# Ranking minibinder variants against a CBS domain-containing protein

The target is a CBS domain-containing protein from Bacillales.

Target sequence: MQKRDQNNYLFSREITPYIIPKEKVVVVHTDWSLERALLVLTRKGTNSVPVVNDQEQVEGIISKTDILDFMLKISQGNEIDFSQLKGYTVHEAMNKNHSGILANSIFSFAFEVLVNRPYIPIIDLKGKLVGILTRKVIMEQVINYFKEEYMMMNKLQGS

Starting binder: GELTPREREMFRQERQLQERVFAIFGQLEGLSAQEPGFEDTPEFEQVWQEFLQFLDDAREFNEKFPSDIPFLRFLRFLASLRN

The two are predicted to dock like this:
């Protein structure tokens, strides 16, 4: 059917060309202090980044919200003491739900993941970070596909 | 040939959807695209939510107006992204 043919064309593409390579990705490390991680998050103007270990394997994601939630938890409802940030590690506060996907994943699967996440870590078979895939890149591809299909249909109608 | 009221409404909604998707694309082009690794600013989140709403509205439109026109065929394709 025509709908399945169009899905196969765009949605069957591997995500590889759309991956932002790891060299351009801000990361933090599992054994860093929360103080160091918060500084990186603040200076880079991002709310969340991948967390990697010494072997560059993705172990999670950490956000400013994750750090604040952790500080609230250890304060047990009292005033947050930010001087304690250097005494805790990224591993202790990070979100371990880091459902990374392989670089050869198909577009439609990646889109479903991005509905509820701002980005996806892209990993190899050993779990090492290859890069990320973002909502922005996915949105650009869908919109460009729409523009190309719409323009092609108008030309085929002729006159 | 004068359009029926139903055809006139279909054409009006189709034009609105077309204008919305081009507006969303323009908003994306206007945002800085040089921050690799993340697109979770409040400004980008707004554009993302508008895009998801557009996809939902496109699906609803395709259900209401079974398509023989080219834009509606494309909207059915886009609507499949949400299911």
């Amino acid at each position: 059917m025509q709908k399945r043919d169009q899905n196969n064309y765009l949605f069957s593409r591997e995500i590889t060309p759309y991956i932002i390579p790891k060299e351009k990705v801000v990361v933090v490390h599992t054994d860093w202090s929360l103080e160091r991680a918060l500084l990186v998050l603040t200076r880079k103007g991002t709310n969340s980044v991948p967390v990697v270990n010494d072997q560059e394997q993705v172990e999670g994601i950490i956000s400013k919200t994750d750090i604040l939630d952790f500080m609230l938890k250890i304060s047990q409802g009292n005033e947050i003491d930010f001087s304690q940030l250097k005494g805790y590690t990224v591993h202790e506060a990070m979100n371990k739900n880091h459902s990374g996907i392989l670089a050869n994943s198909i577009f439609s699967f990646a889109f479903e993941v991005l509905v509820n996440r701002p980005y996806i870590p892209i990993i190899d078979l050993k779990g090492k970070l290859v890069g990320i895939l973002t909502r922005k890149v996915i949105m650009e591809q869908v919109i460009n596909y729409f523009k190309e299909e719409y323009m092609m249909m108008n030309k085929l109608q002729g006159s | 040939g004068e359009l029926t009221p139903r055809e006139r409404e279909m054409f009006r909604q189709e034009r609105q959807l077309q204008e919305r998707v081009f507006a969303i694309f323009g908003q994306l082009e206007g945002l800085s695209a040089q921050e690799p690794g993340f697109e979770d600013t409040p400004e980008f989140e707004q554009v993302w939510q508008e895009f998801l709403q557009f996809l939902d509205d496109a699906r609803e439109f395709n259900e209401k107006f079974p398509s023989d026109i080219p834009f509606l065929r494309f909207l059915r394709f886009l609507a499949s992204l949400r299911n």

All structures and effects on binding described here are computed predictions, not laboratory measurements.

## Round 1: Ala33 to Phe, Phe51 to Gln

Q: Which is predicted to bind more tightly, the starting binder or a variant with phenylalanine in place of Ala33 and glutamine in place of Phe51?

A: The starting binder, which remains the running best. Its Ala33, in helix 1, has no lasting target contact, while Phe51, in helix 2, rests against the target's Phe111, Met139 and Val142. The variant cannot be placed reliably. Polar glutamine probably suits that greasy patch poorly, though the two mutations are not separated here.

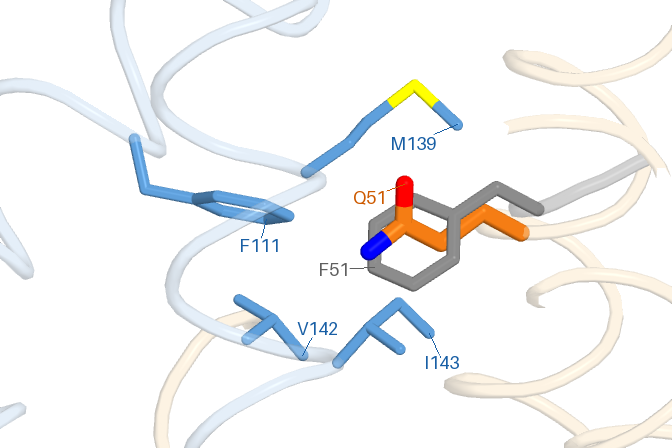
Glutamine (orange) in place of Phe51 (gray), with target residues Phe111, Met139, Val142 and Ile143 in blue. In every panel, a dashed line is a polar contact in that particular model; the text counts only contacts that most of the models share.

## Round 2: Phe51 to Ile

Q: Is isoleucine in place of Phe51 neutral for predicted binding?

A: No, it's detrimental, and again no reliable binding position emerges. Isoleucine is hydrophobic too, so the target's patch seems to need the reach or flat shape of the ring.

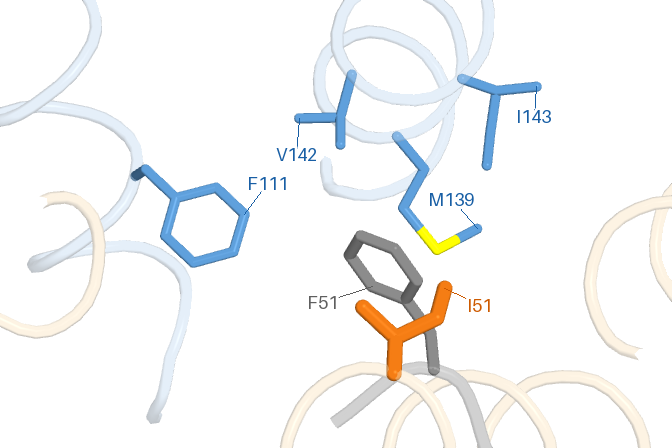
Isoleucine in place of Phe51, with target Phe111, Met139, Val142 and Ile143.

## Round 3: Glu14 to Leu, Phe51 to Ile

Q: With leucine in place of Glu14 and isoleucine in place of Phe51, is predicted binding worse than for the running best?

A: Yes, it is worse, and the binder's placement is uncertain. Glu14, in helix 1, has no stable target contact, and leucine there fails to make up for losing Phe51.

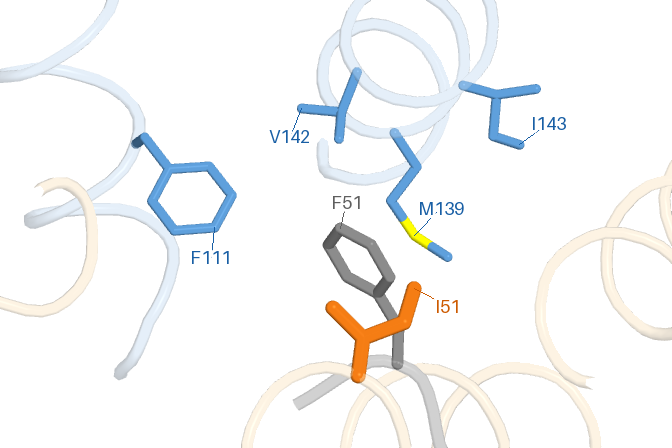
Isoleucine in place of Phe51 in the double mutant, with target Phe111, Met139, Val142 and Ile143.

## Round 4: Ala33 to Gln

Q: Does glutamine in place of Ala33 compromise recognition of the target?

A: No, predicted recognition is essentially unaffected. Neither side chain engages the target consistently, which likely explains the tolerance. Ties leave the running best unchanged.

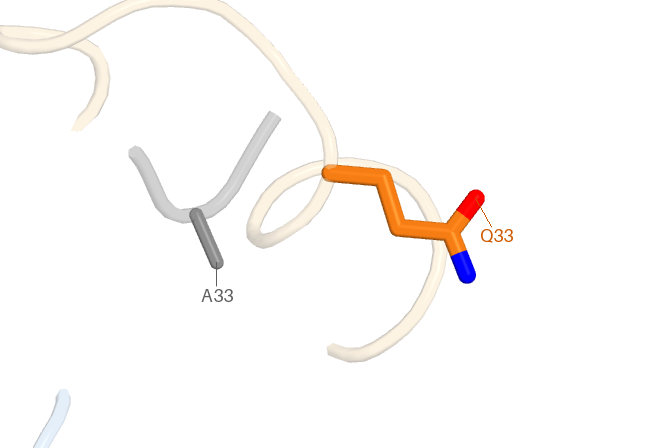
Glutamine in place of Ala33, with the binders overlaid and no target residue close enough to draw.

## Round 5: Ala23 to Glu

Q: Does glutamate in place of Ala23 impair binding?

A: No, modelled binding is left intact. This helix 1 position makes no regular target contact before or after, so the new charge presumably faces solvent.

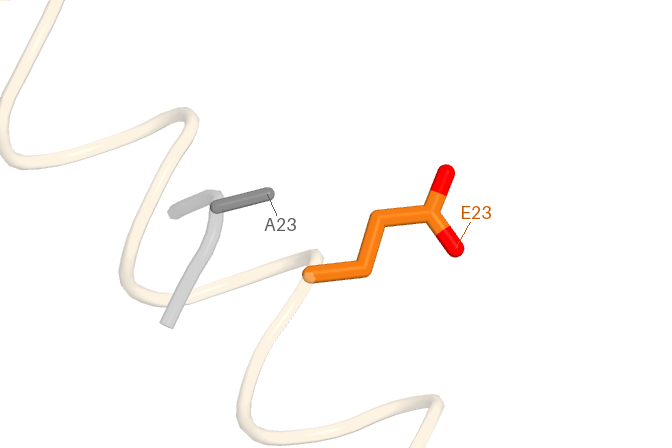
Glutamate in place of Ala23, with no target residue near enough to show.

## Round 6: Val21 to Trp

Q: Compare tryptophan in place of Val21 with the running best: which is predicted to bind more tightly?

A: Neither; they look equivalent. From helix 1, valine touches the target's Phe146, and tryptophan also reaches Val142 and Ile143. Meanwhile, binder Gln18 stops leaning on target Tyr150. The wider hydrophobic coverage brings no clear advantage, and Val21 stays.

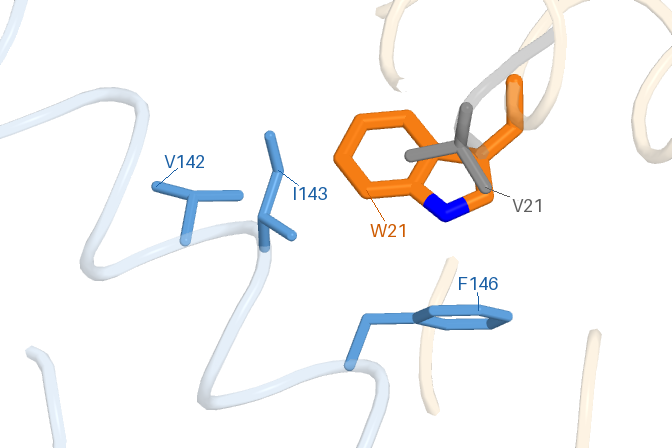
Tryptophan in place of Val21, with target Val142, Ile143 and Phe146.

## Round 7: Phe77 to Arg

Q: Is arginine in place of Phe77 a neutral change as far as binding goes?

A: No, it's predicted to be beneficial, and it joins the running best. In helix 3, phenylalanine lies against the target's Asn7, Leu10, Phe11 and Tyr145. Arginine keeps only Phe11, which binder Leu78 now meets too. A flexible, charged side chain may suit this spot better, but the contacts alone don't explain the gain.

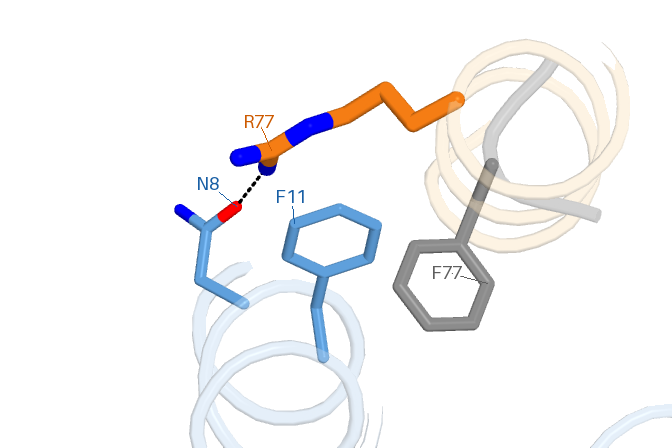
Arginine in place of Phe77, binders overlaid, with target Asn8 and Phe11.

## Round 8: Trp48 to Leu

Q: Is the variant with leucine in place of Trp48 worse at binding than the running best?

A: Yes, it is predicted to be worse. Tryptophan, in helix 2, spans the target's Arg135 and Met139, whereas leucine reaches only Arg135. Binder Leu28 also loses Met139, suggesting that this hydrophobic side chain is left less well covered.

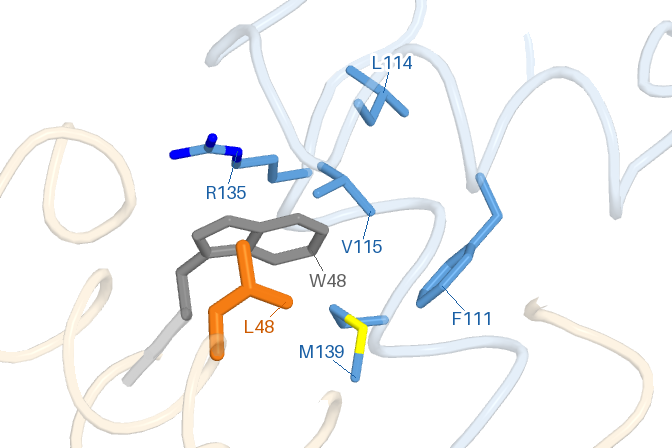
Leucine in place of Trp48, with target Phe111, Leu114, Val115, Arg135 and Met139.

## Round 9: Trp48 to Gln

Q: Does glutamine in place of Trp48 compromise recognition of the target?

A: Yes, computed recognition suffers. Like leucine, glutamine keeps target Arg135 and loses Met139. Since a greasy and a polar replacement both fall short, the broad ring is probably what matters. Trp48 stays.

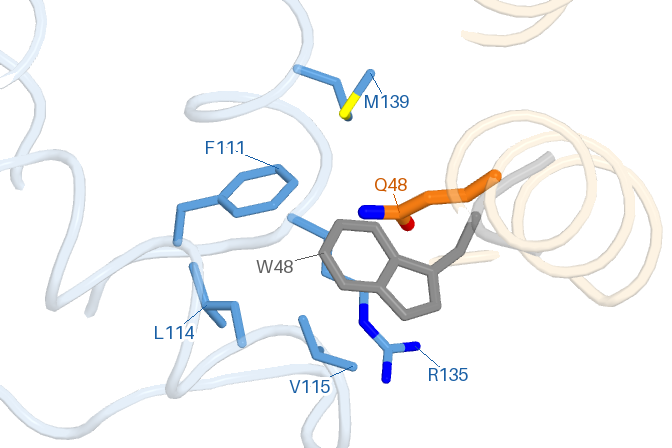
Glutamine in place of Trp48, with target Phe111, Leu114, Val115, Arg135 and Met139.

## Round 10: Leu52 to Met

Q: Does methionine in place of Leu52 impair binding?

A: Yes, predicted binding is impaired, so leucine stays. Both side chains meet the target's Phe111 from helix 2, and the contacts offer no explanation. Methionine's greater flexibility may be a cost.

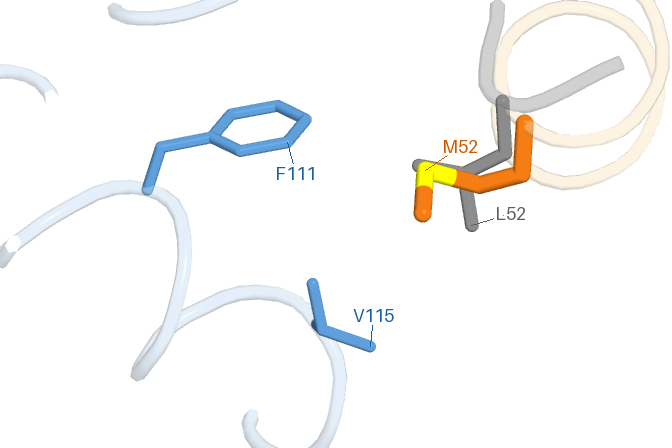
Methionine in place of Leu52, with target Phe111 and Val115.

## Round 11: Phe25 to Trp

Q: Which should bind more tightly, the running best or the variant with tryptophan in place of Phe25?

A: Neither; the predictions are about level, and Phe25 stays. Both rings sit against target Ile143 from helix 1, and tryptophan extends to Asn144. Binder Glu39 loses hydrogen bonds to the target's Thr134 and Lys136 backbone, with no evident net penalty.

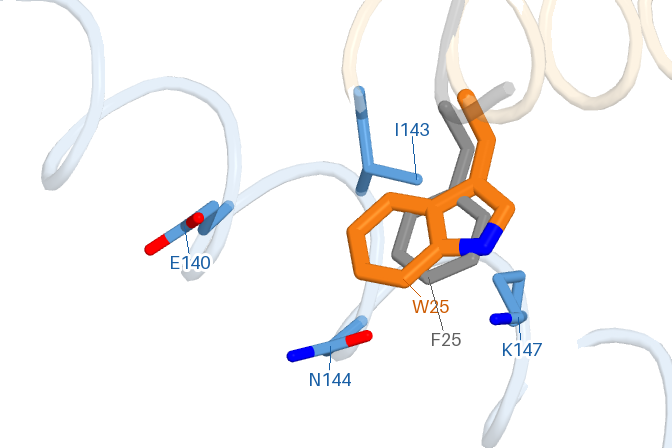
Tryptophan in place of Phe25, with target Glu140, Ile143, Asn144 and Lys147.

## Round 12: Phe44 to Met

Q: Is methionine in place of Phe44 neutral for predicted binding?

A: Yes, neutral, so it is not kept. The helix 2 phenylalanine touches target Arg135, Lys136 and Met139, and methionine only Lys136. New hydrogen bonds from binder Asp40 to target Asn47 and Ser48 may compensate.

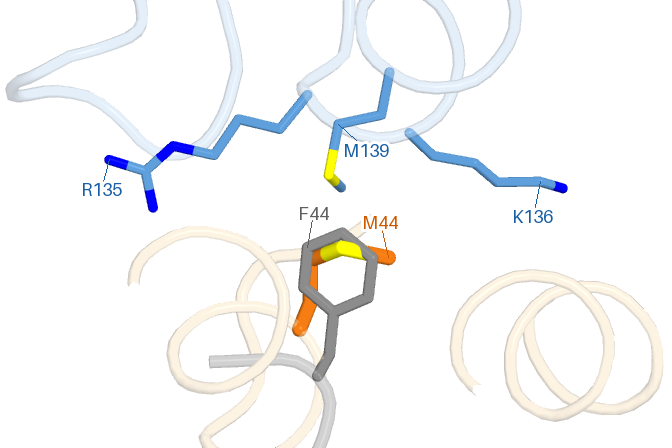
Methionine in place of Phe44, with target Arg135, Lys136 and Met139.

## Round 13: Asp40 to Asn, Val47 to Phe

Q: With asparagine in place of Asp40 and phenylalanine in place of Val47, is predicted binding worse than for the running best?

A: Yes, far worse. Asp40, in a binder loop, hydrogen-bonds to the target's Thr46 and Asn47 backbone, while asparagine merely grazes target Pro118. Position 47, in helix 2, touches target Met139 either way, but binder Leu52 loses target Phe111. The lost loop contacts, crowding by the new ring, or both could be responsible.

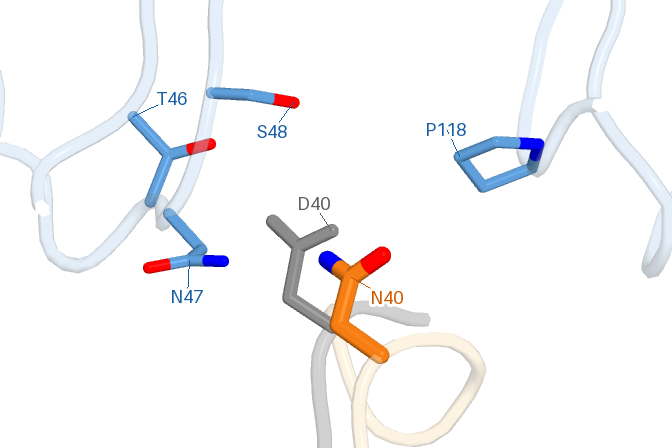
Asparagine in place of Asp40, with target Thr46, Asn47, Ser48 and Pro118.

## Round 14: Ser32 to Phe

Q: Does phenylalanine in place of Ser32 compromise recognition of the target?

A: No, predicted recognition improves, and the mutation is carried forward alongside Arg77. The small helix 1 serine only brushes target Lys136, whereas phenylalanine lies across Lys136, Met139 and Glu140. The ring plausibly buries the methionine along with the carbon stems of its charged neighbours. The binder also shifts, bringing its Phe22 onto target Phe146 and letting its Trp48 hydrogen-bond to the backbone of target Val115.

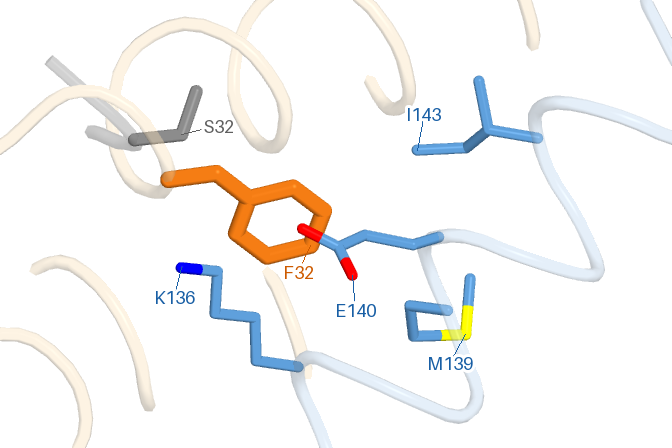
Phenylalanine in place of Ser32, binders overlaid, with target Lys136, Met139, Glu140 and Ile143.

## Round 15: Leu28 to Phe

Q: Does phenylalanine in place of Leu28 impair binding?

A: No, modelled binding holds steady. Leucine, in helix 1, touches target Ile143, and phenylalanine adds Met139. Binder Phe32 already covers that methionine, so more bulk may be redundant. Leu28 stays.

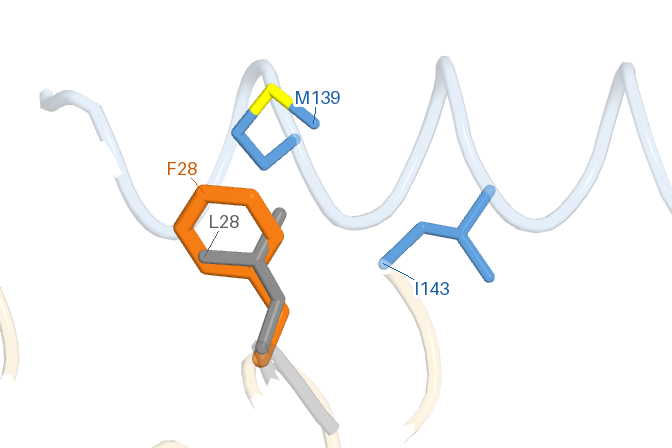
Phenylalanine in place of Leu28, with target Met139 and Ile143.

## Round 16: Phe22 to Met, Phe74 to Leu

Q: Which is predicted to bind more tightly, the running best or a variant with methionine in place of Phe22 and leucine in place of Phe74?

A: The variant, which becomes the running best. In helix 1, position 22 gives up target Phe146 and keeps Tyr150. In helix 3, position 74 trades target Tyr145 for Tyr150 while keeping Phe146 and Glu149. Binder Phe71 and Leu78 now reach Phe146, and binder Gln18 hydrogen-bonds to Tyr150. Slimmer side chains may let the helices settle around these target rings, though neither mutation can be credited alone.

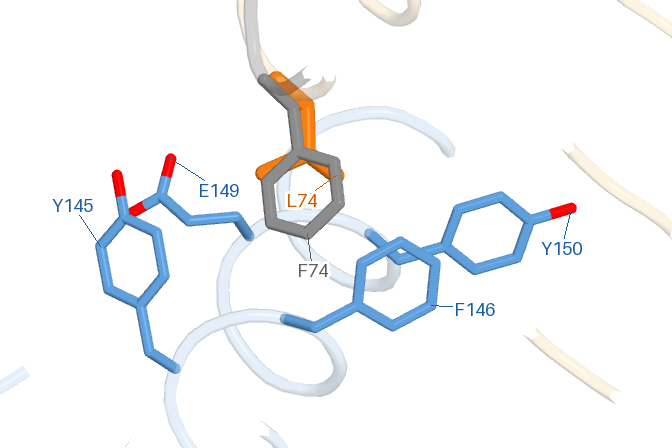
Leucine in place of Phe74, with target Tyr145, Phe146, Glu149 and Tyr150.

## Round 17: Leu28 to Pro, Leu78 to Tyr

Q: Are proline in place of Leu28 and tyrosine in place of Leu78, together, neutral for predicted binding?

A: No, they're severely detrimental. Proline loses leucine's hold on target Met139 and Ile143. In helix 3, tyrosine keeps target Phe11 but leaves Phe146 for Ser108 and Glu112, and the binder shifts. Proline may distort helix 1, and tyrosine may be too bulky, but their effects cannot be separated.

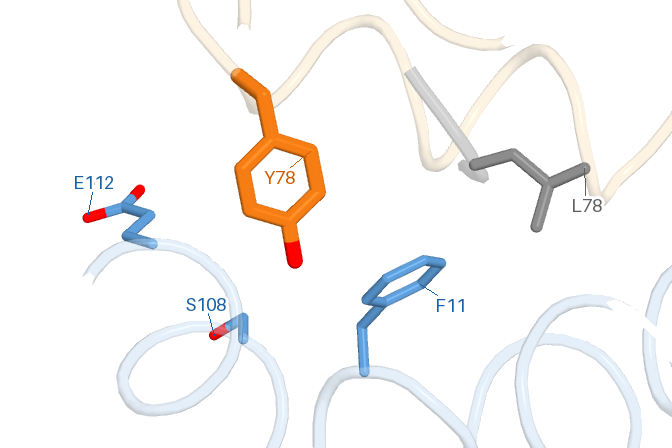
Tyrosine in place of Leu78, binders overlaid, with target Phe11, Ser108 and Glu112.

## What this target wants from a binder

The overall best comes from round 16, carries Met22, Phe32, Leu74 and Arg77, and is predicted to bind far better than the start.

Final binder: GELTPREREMFRQERQLQERVMAIFGQLEGLFAQEPGFEDTPEFEQVWQEFLQFLDDAREFNEKFPSDIPFLRLLRRLASLRN

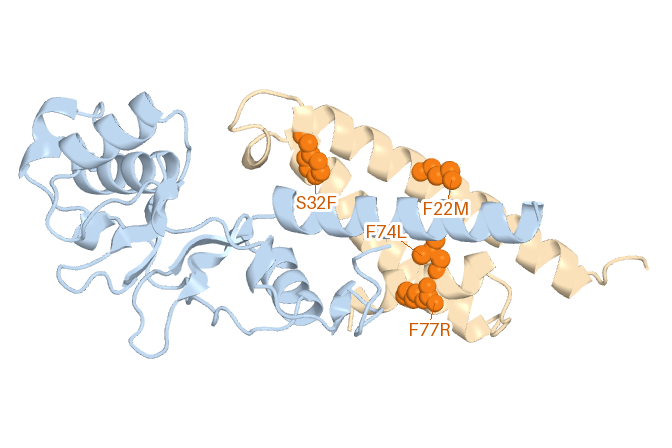
The final complex, with the target pale blue, the binder pale orange and the changed side chains as orange spheres.

The predictions favor broad hydrophobic coverage of the target's Phe111, Met139, Ile143 and Phe146. On the binder, that means aromatic rings at Phe32, Trp48 and Phe51 around the target's methionine, leucine at 52, and hydrophobic side chains at 21, 25 and 28, where extra bulk brings no clear gain. Near target Phe146 and Tyr150, the Met22 and Leu74 pair is preferred to two phenylalanines.

Polar contacts complete the modelled interface. Binder Arg77 ends up in a salt bridge with target Glu149, binder Glu29 and Glu45 pair with target Lys147 and Arg135 respectively, and binder Asp40 rests against target Asn47.

The predictions argue against smaller side chains at 48 or 51, methionine at 52, asparagine at 40 combined with phenylalanine at 47, and proline at 28 combined with tyrosine at 78.